The target is a pyridoxamine 5'-phosphate oxidase family protein from Micrococcaceae, possibly a single domain of it, and the binder is a nanobody.

Target sequence: MSVEITDHMAKVLDEQLAFIATSSSDGAPNIGPKGSIGVLDDTALIYDETTGGQTLDNIQEGSQIVIAVVDRQWKNGYRFTGRAEILDAGDIFDQRVAARKARGKTPQICSVLIHLDDISTFRPV

Starting nanobody: EVQLVESGGGLVQAGESLRLSCAASGSTLGIYRMGWYRQPPGKQREGVAAIKSSGKTDYAESVKGRFAISKANAKNTVYLQMNSLRPEDTAVYYCKVTQAGINYWGQGTQVTVSS

Backbone model:
Amino acid sequence: MSVEITDHMAKVLDEQLAFIATSSSDGAPNIGPKGSIGVLDDTALIYDETTGGQTLDNIQEGSQIVIAVVDRQWKNGYRFTGRAEILDAGDIFDQRVAARKARGKTPQICSVLIHLDDISTFRPV
Amino acid sequence: EVQLVESGGGLVQAGESLRLSCAASGSTLGIYRMGWYRQPPGKQREGVAAIKSSGKTDYAESVKGRFAISKANAKNTVYLQMNSLRPEDTAVYYCKVTQAGINYWGQGTQVTVSS
């Protein structure tokens, strides 16, 4: 109940490149950009894994997810922390496949639903 | 695939009212959020008003008390009642719908407010 994605957070996610951080089971950190993070509802984010890689491997091993995004003027920054659910079937997955196809893009391997546990704000240096 | 049809724009005098509507079709999934954005001439697109599936509303400060957003759930339609219009409200108004983490945008409808 303490977590709510606001309209301003959604605007920043829509306009800016976000970075997703995960760790391997051995604790090795990994960070990469994700260009298409959407707001599923007040407490959840979603994005697509298109080629796989270390981020998806870490998620499959049970990694916590941290997403960071800042606006270009360094006025606002948000950190979203949560747990992943991999979607490779079902209505949400199918609608995202169709949306990608409508834009001329290949289907995603899976969609990653992120159940948020915490949102913090920061102003980057 | 979700499609949006906007209507209700036009040319009006300052102080007058307009009502915009946006109907969403092409999906059976529940819509999380519907709203309106506007792009004034030479400026970036900015949020105007939004309504969530819960009925919760949000407004830009510049329109509070003058604009009212509402929805008709059975028709997947959102309305923007715009009262006491000012020349600075002149913009292309875009409907936006969020469903399954995807943002869908209408083609835009022009609102022009002359002094």

The target site has an acidic side (Glu4, Asp7, Asp14, Asp42), a strand carrying Val39, Leu40 and Asp41, and a helix presenting Asp91, Ile92, Gln95 and Arg96. Nanobody numbering is sequential. All structures and binding outcomes here are computational estimates, and none has been measured.

What happens when the starting design, the first incumbent, takes Gly101Gln in CDR3?

Prediction: The mutation is strongly disfavored by the calculation. Gly101 makes a backbone hydrogen bond to target Arg96, whereas the mutant cannot be placed reliably on the target. This position may lack room for a side chain, or need glycine's backbone flexibility.

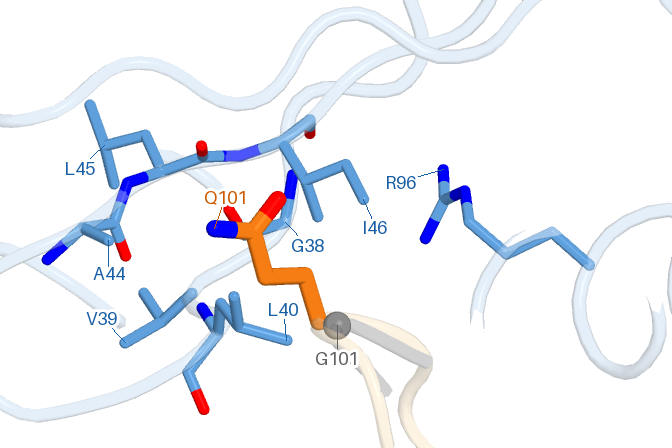
Gly101Gln is laid onto the earlier pose near target Val39, Leu40 and Arg96, with the old residue gray, the new orange and the target's blue. Here and below, any dashes link polar atoms that lie close in one sampled model; the discussion ignores those that don't recur across predictions.

How does a larger aromatic ring fare in CDR1, with Tyr32Trp?

Prediction: This mutant far outperforms the start in silico and becomes the incumbent. Tyrosine lies against target Val39, Asp41 and Asp42. Tryptophan gives up some contact with Asp42 but keeps a hydrogen bond to it, and reaches target Ala10 and Leu40. Its broader ring probably buries more nonpolar surface. Elsewhere, binder Leu29 meets target Ile92, and binder Lys52 hydrogen-bonds to the backbone of target Ile5.

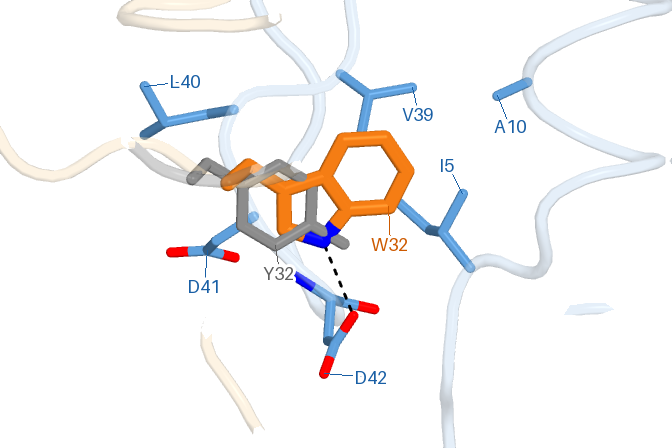
Tyr32Trp is shown with target Ala10, Val39, Leu40, Asp41 and Asp42.

What does Ala100Tyr do in CDR3?

Prediction: It is predicted to impair binding severely. Tyrosine keeps alanine's contacts with target Gln95 and Arg96 and adds Leu40 and Ile92. However, binder Ser27 loses its hydrogen bond to Gln95, and binder Leu29 leaves target Asp91 and Ile92. The ring may crowd CDR1 away from the helix.

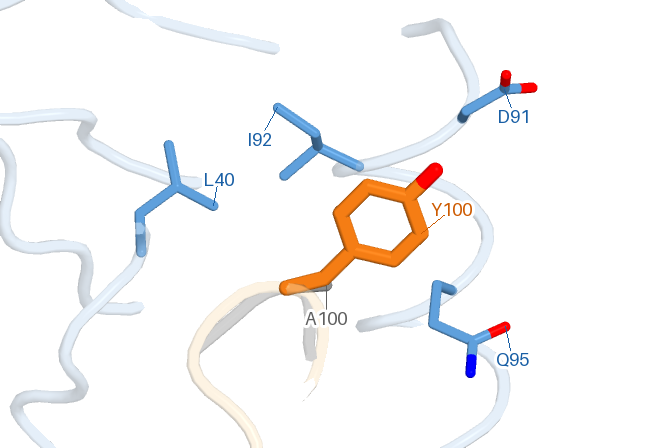
Ala100Tyr appears beside target Leu40, Asp91, Ile92 and Gln95.

What if the same position shrinks, with Ala100Gly?

Prediction: The mutant underperforms in silico. The backbone hydrogen bond to target Arg96 survives, but alanine's contact with target Gln95 disappears. The methyl group probably fills a small space or steadies the loop.

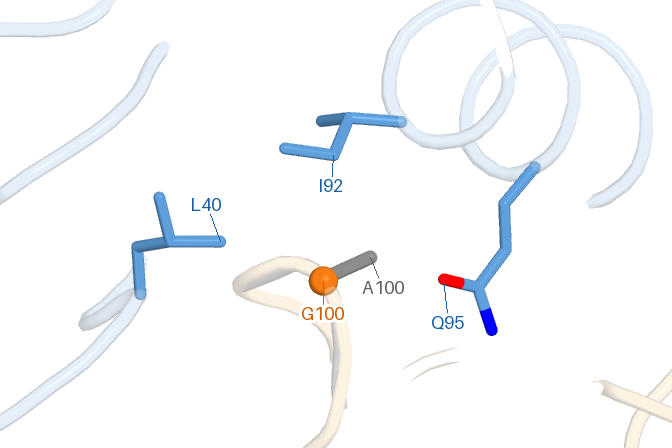
Ala100Gly is drawn with target Leu40, Ile92 and Gln95.

How do Ser27Met and Thr28Glu behave together in CDR1?

Prediction: The pair is predicted to be very harmful. In the incumbent, Ser27 hydrogen-bonds to target Gln95 and Thr28 grazes target Asp91. Glutamate might repel that aspartate, but the mutant has no dependable pose, and neither mutation can be singled out.

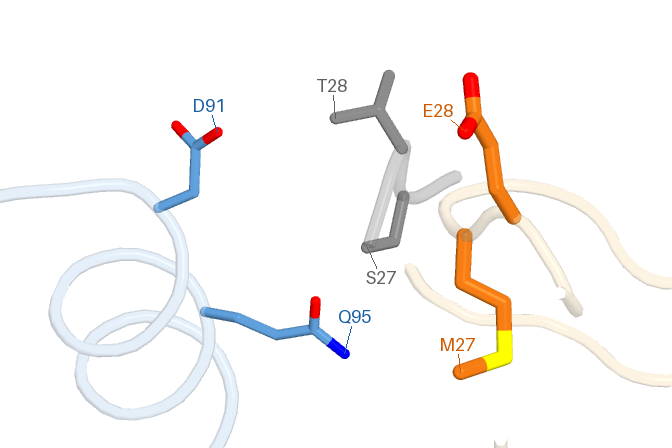
Ser27Met and Thr28Glu are overlaid on the earlier pose beside target Asp91 and Gln95.

What follows from Lys52Trp in CDR2?

Prediction: The calculation heavily disfavors it. Lysine forms salt bridges with target Glu4 and Asp42 and a hydrogen bond to the backbone of target Ile5. Tryptophan merely rests against target Asp7, suggesting that a neutral ring cannot replace positive charge on this acidic surface.

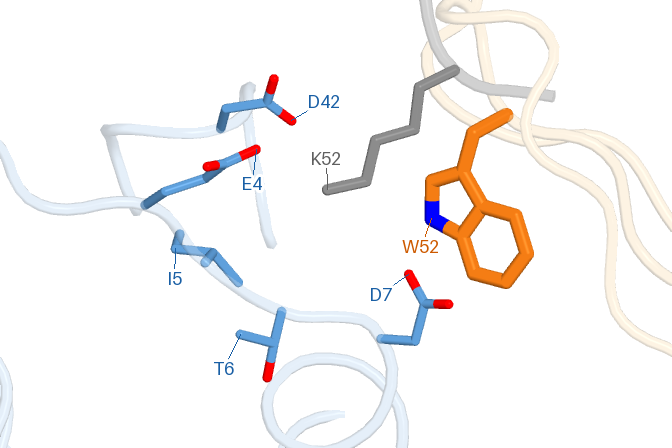
Lys52Trp is shown among target Glu4, Ile5, Asp7 and Asp42.

What if Leu29Phe in CDR1 accompanies Ala100Gly?

Prediction: Together they are predicted to impair binding greatly. Phe29 keeps target Asp91, loses Ile92, and exchanges packing against Gln95 for a backbone hydrogen bond. Binder Ser27, Gln99, Gly100 and Ile102 all lose contacts with Gln95. Since Ala100Gly alone costs less, phenylalanine probably adds to the harm.

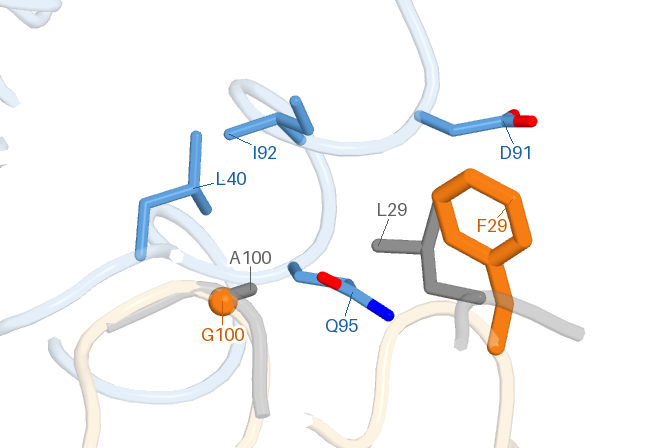
Leu29Phe and Ala100Gly appear with target Leu40, Asp91, Ile92 and Gln95.

How does CDR3 respond to Asn103Tyr?

Prediction: This mutant underperforms badly in silico. Asparagine hydrogen-bonds to target Asp14, while tyrosine only leans on it. Binder Lys96 also loses its salt bridge to Asp14, and binder Trp32 loses target Leu40. Covering a carboxylate while removing its polar partners is a likely cost.

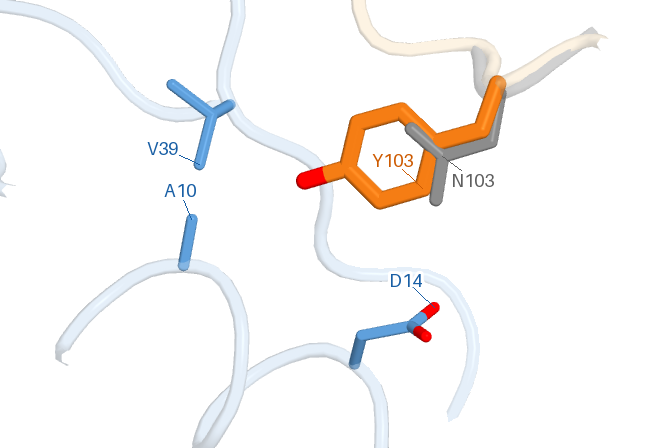
Asn103Tyr is drawn near target Ala10, Asp14 and Val39.

What is the effect of Ser27Arg in CDR1?

Prediction: It is predicted to be highly harmful. Arginine lies along target Gln95 without serine's hydrogen bond. Although some contacts form elsewhere, binder Leu29 stops packing against target Ile92 and Gln95, and binder Trp32 loses target Ala10. Those indirect losses may matter more than the hydrogen bond.

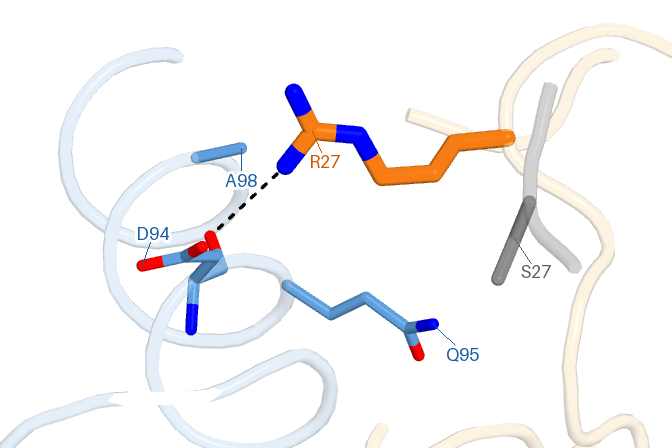
Ser27Arg is shown with target Asp94, Gln95 and Ala98.

What comes of pairing Thr28His in CDR1 with Gly101Tyr in CDR3?

Prediction: The combination is strongly disfavored by the calculation. Thr28 only brushes target Asp91 in the incumbent, while the Gly101 backbone bonds to target Arg96. No reliable complex emerges for the mutant. This echoes Gly101Gln, though histidine may also contribute.

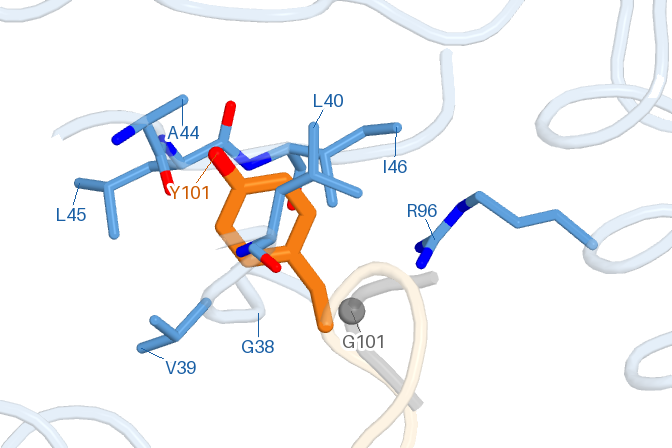
Gly101Tyr is superimposed on the earlier pose near target Val39, Leu40, Ile46 and Arg96.

How do Leu29Tyr in CDR1 and Asn103Asp in CDR3 fare?

Prediction: They are predicted to impair binding sharply. Asp103 puts a negative charge beside target Asp14 in place of a hydrogen bond, and binder Lys96 loses its salt bridge there. Tyr29, like phenylalanine, gives up packing against target Ile92 and Gln95. Either charge repulsion or a poorer fit on the helix could be responsible.

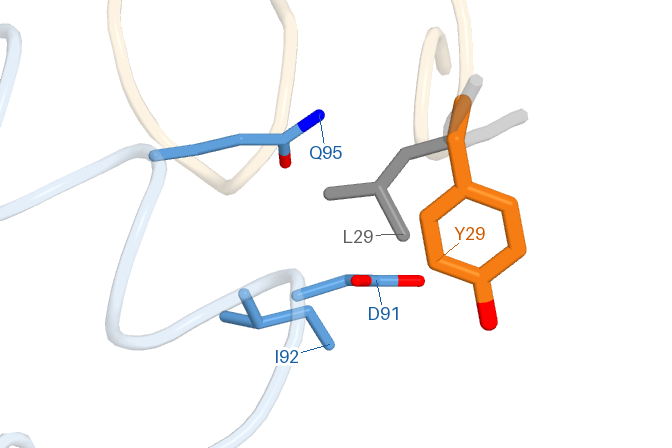
Leu29Tyr appears beside target Asp91, Ile92 and Gln95.

What about Ser54Arg in CDR2 with Asn103Thr in CDR3?

Prediction: In silico, the mutant underperforms by a wide margin. Ser54 skims target Asp42, and arginine finds no lasting partner despite its charge. Thr103 scarcely reaches target Asp14, which also loses binder Lys96, and binder Leu29 slips off target Ile92 and Gln95. Disruption around Asp14 is again plausible, but the mutations' effects cannot be separated.

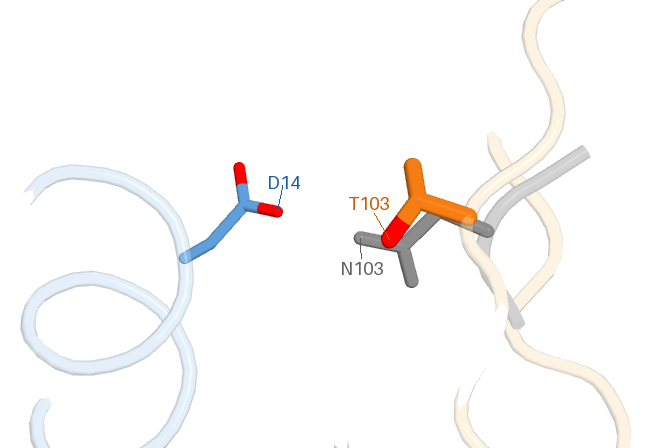
Asn103Thr is drawn with target Asp14.

What happens when CDR2 takes both Lys52Arg and Asp58Ser?

Prediction: The pair is predicted to be helpful and joins Trp32 in the incumbent. Arginine retains lysine's links to target Glu4, Ile5 and Asp42 and adds a salt bridge to target Asp7. Ser58 hydrogen-bonds to Asp7, where aspartate presented a like charge. Both mutations suit an acidic surface, so neither earns sole credit.

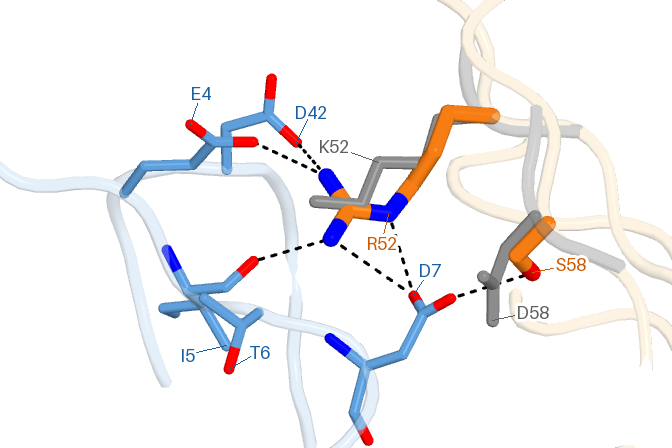
Lys52Arg and Asp58Ser are shown among target Glu4, Ile5, Asp7 and Asp42.

How do Ser27Asp and Gly30Phe in CDR1 combine with Gln99Thr in CDR3?

Prediction: The calculation favors this mutant, which becomes the incumbent. Where glycine had no stable contact, Phe30 settles against target Asp91, Ile92 and Gln95, taking over from binder Leu29. Asp27 and Thr99 give up hydrogen bonds to Gln95, though Asp27 still lies against it, and binder Glu1 reaches target Ala102. The ring may cover the helix better, but its contribution is not isolated.

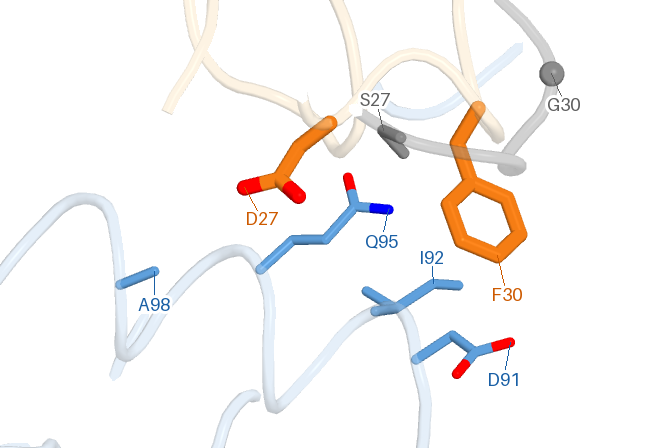
Gly30Phe and Ser27Asp appear with target Asp91, Ile92, Gln95 and Ala98.

What results from Asp27Tyr and Phe30Leu in CDR1, plus Gly101Arg in CDR3?

Prediction: The set is predicted to be very harmful. It replaces the Asp27 and Phe30 side chains on the target helix and adds bulk where Gly101 lightly touches target Gly38, Val39, Leu40, Ile46 and Arg96. Without a trustworthy pose the cause is uncertain, although crowding would fit the other Gly101 substitutions.

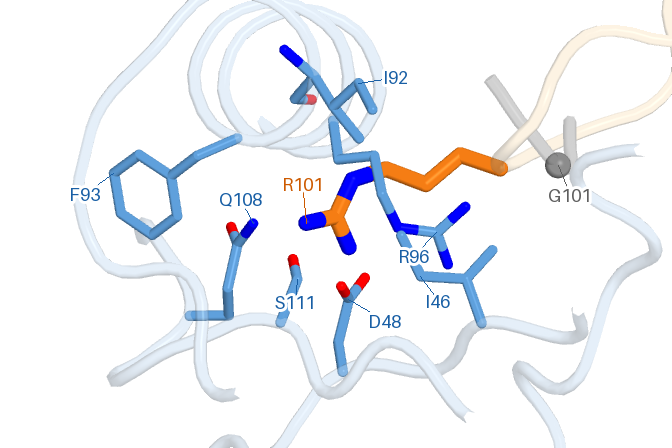
Gly101Arg is laid onto the earlier pose near target Ile46, Asp48, Phe93 and Arg96.

How does an aliphatic side chain fare in CDR3, with Ala100Leu?

Prediction: The mutation is disfavored by the calculation. Leucine preserves the backbone hydrogen bond to target Arg96 and adds contact with target Ile92 and Gln95, while binder Gly101 gains a backbone hydrogen bond with target Val39. These gains do not explain the decline.

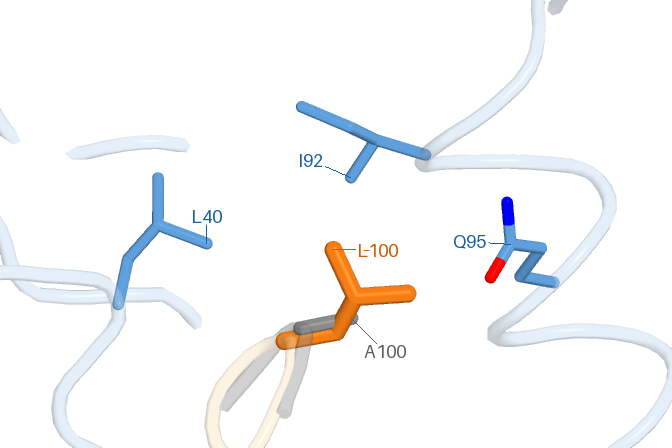
Ala100Leu is drawn beside target Leu40, Ile92 and Gln95.

What does restoring the original ring in CDR1, with Trp32Tyr, do?

Prediction: The reversal is predicted to impair binding substantially. Tyrosine still touches target Val39, Leu40 and Asp41 and hydrogen-bonds to Asp42, but loses Ala10. Tryptophan's longer reach probably matters, since tyrosine misses Ala10 in both backgrounds.

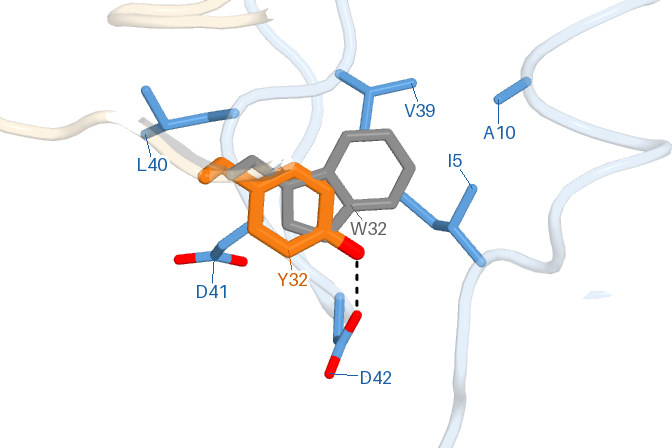
Trp32Tyr is shown with target Ala10, Val39, Leu40, Asp41 and Asp42.

The best design overall carries Ser27Asp, Gly30Phe, Tyr32Trp, Lys52Arg, Asp58Ser and Gln99Thr. It far outperforms the start in silico, and its interface is predicted with confidence.

Final nanobody: EVQLVESGGGLVQAGESLRLSCAASGDTLFIWRMGWYRQPPGKQREGVAAIRSSGKTSYAESVKGRFAISKANAKNTVYLQMNSLRPEDTAVYYCKVTTAGINYWGQGTQVTVSS

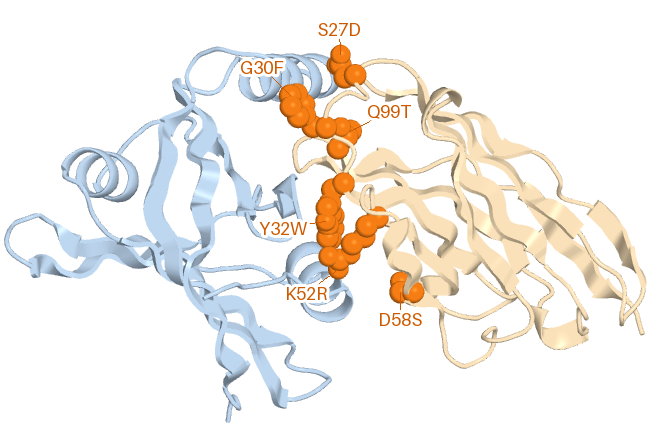
The final complex shows the target in pale blue and the binder in pale orange, with side chains that differ from the start as orange spheres.

For this target, the predictions most clearly favor tryptophan at binder position 32, spanning target Ala10 and the strand from Val39 to Asp41. They also favor hydrophobic cover for the target helix around Ile92 and Gln95, supplied in the best design by binder Phe30, with Asp27 alongside.

Against the acidic side, they favor positive charges and hydrogen-bond donors. Binder Arg33, Arg52, Lys56 and Ser58 serve target Glu4, Asp7 and Asp42, while binder Lys96 and Asn103 serve target Asp14. Support for Asp27, Phe30, Arg52 and Ser58 comes only from combined mutations. Near target Arg96, where binder Ile102 rests, the preference is for small binder residues: alanine at 100 and glycine at 101.

The predictions disfavor enlarging either small residue, trimming Ala100 to glycine, putting arginine at binder position 27 or tryptophan at 52, replacing Asn103, and placing acidic side chains opposite target Asp7 or Asp14.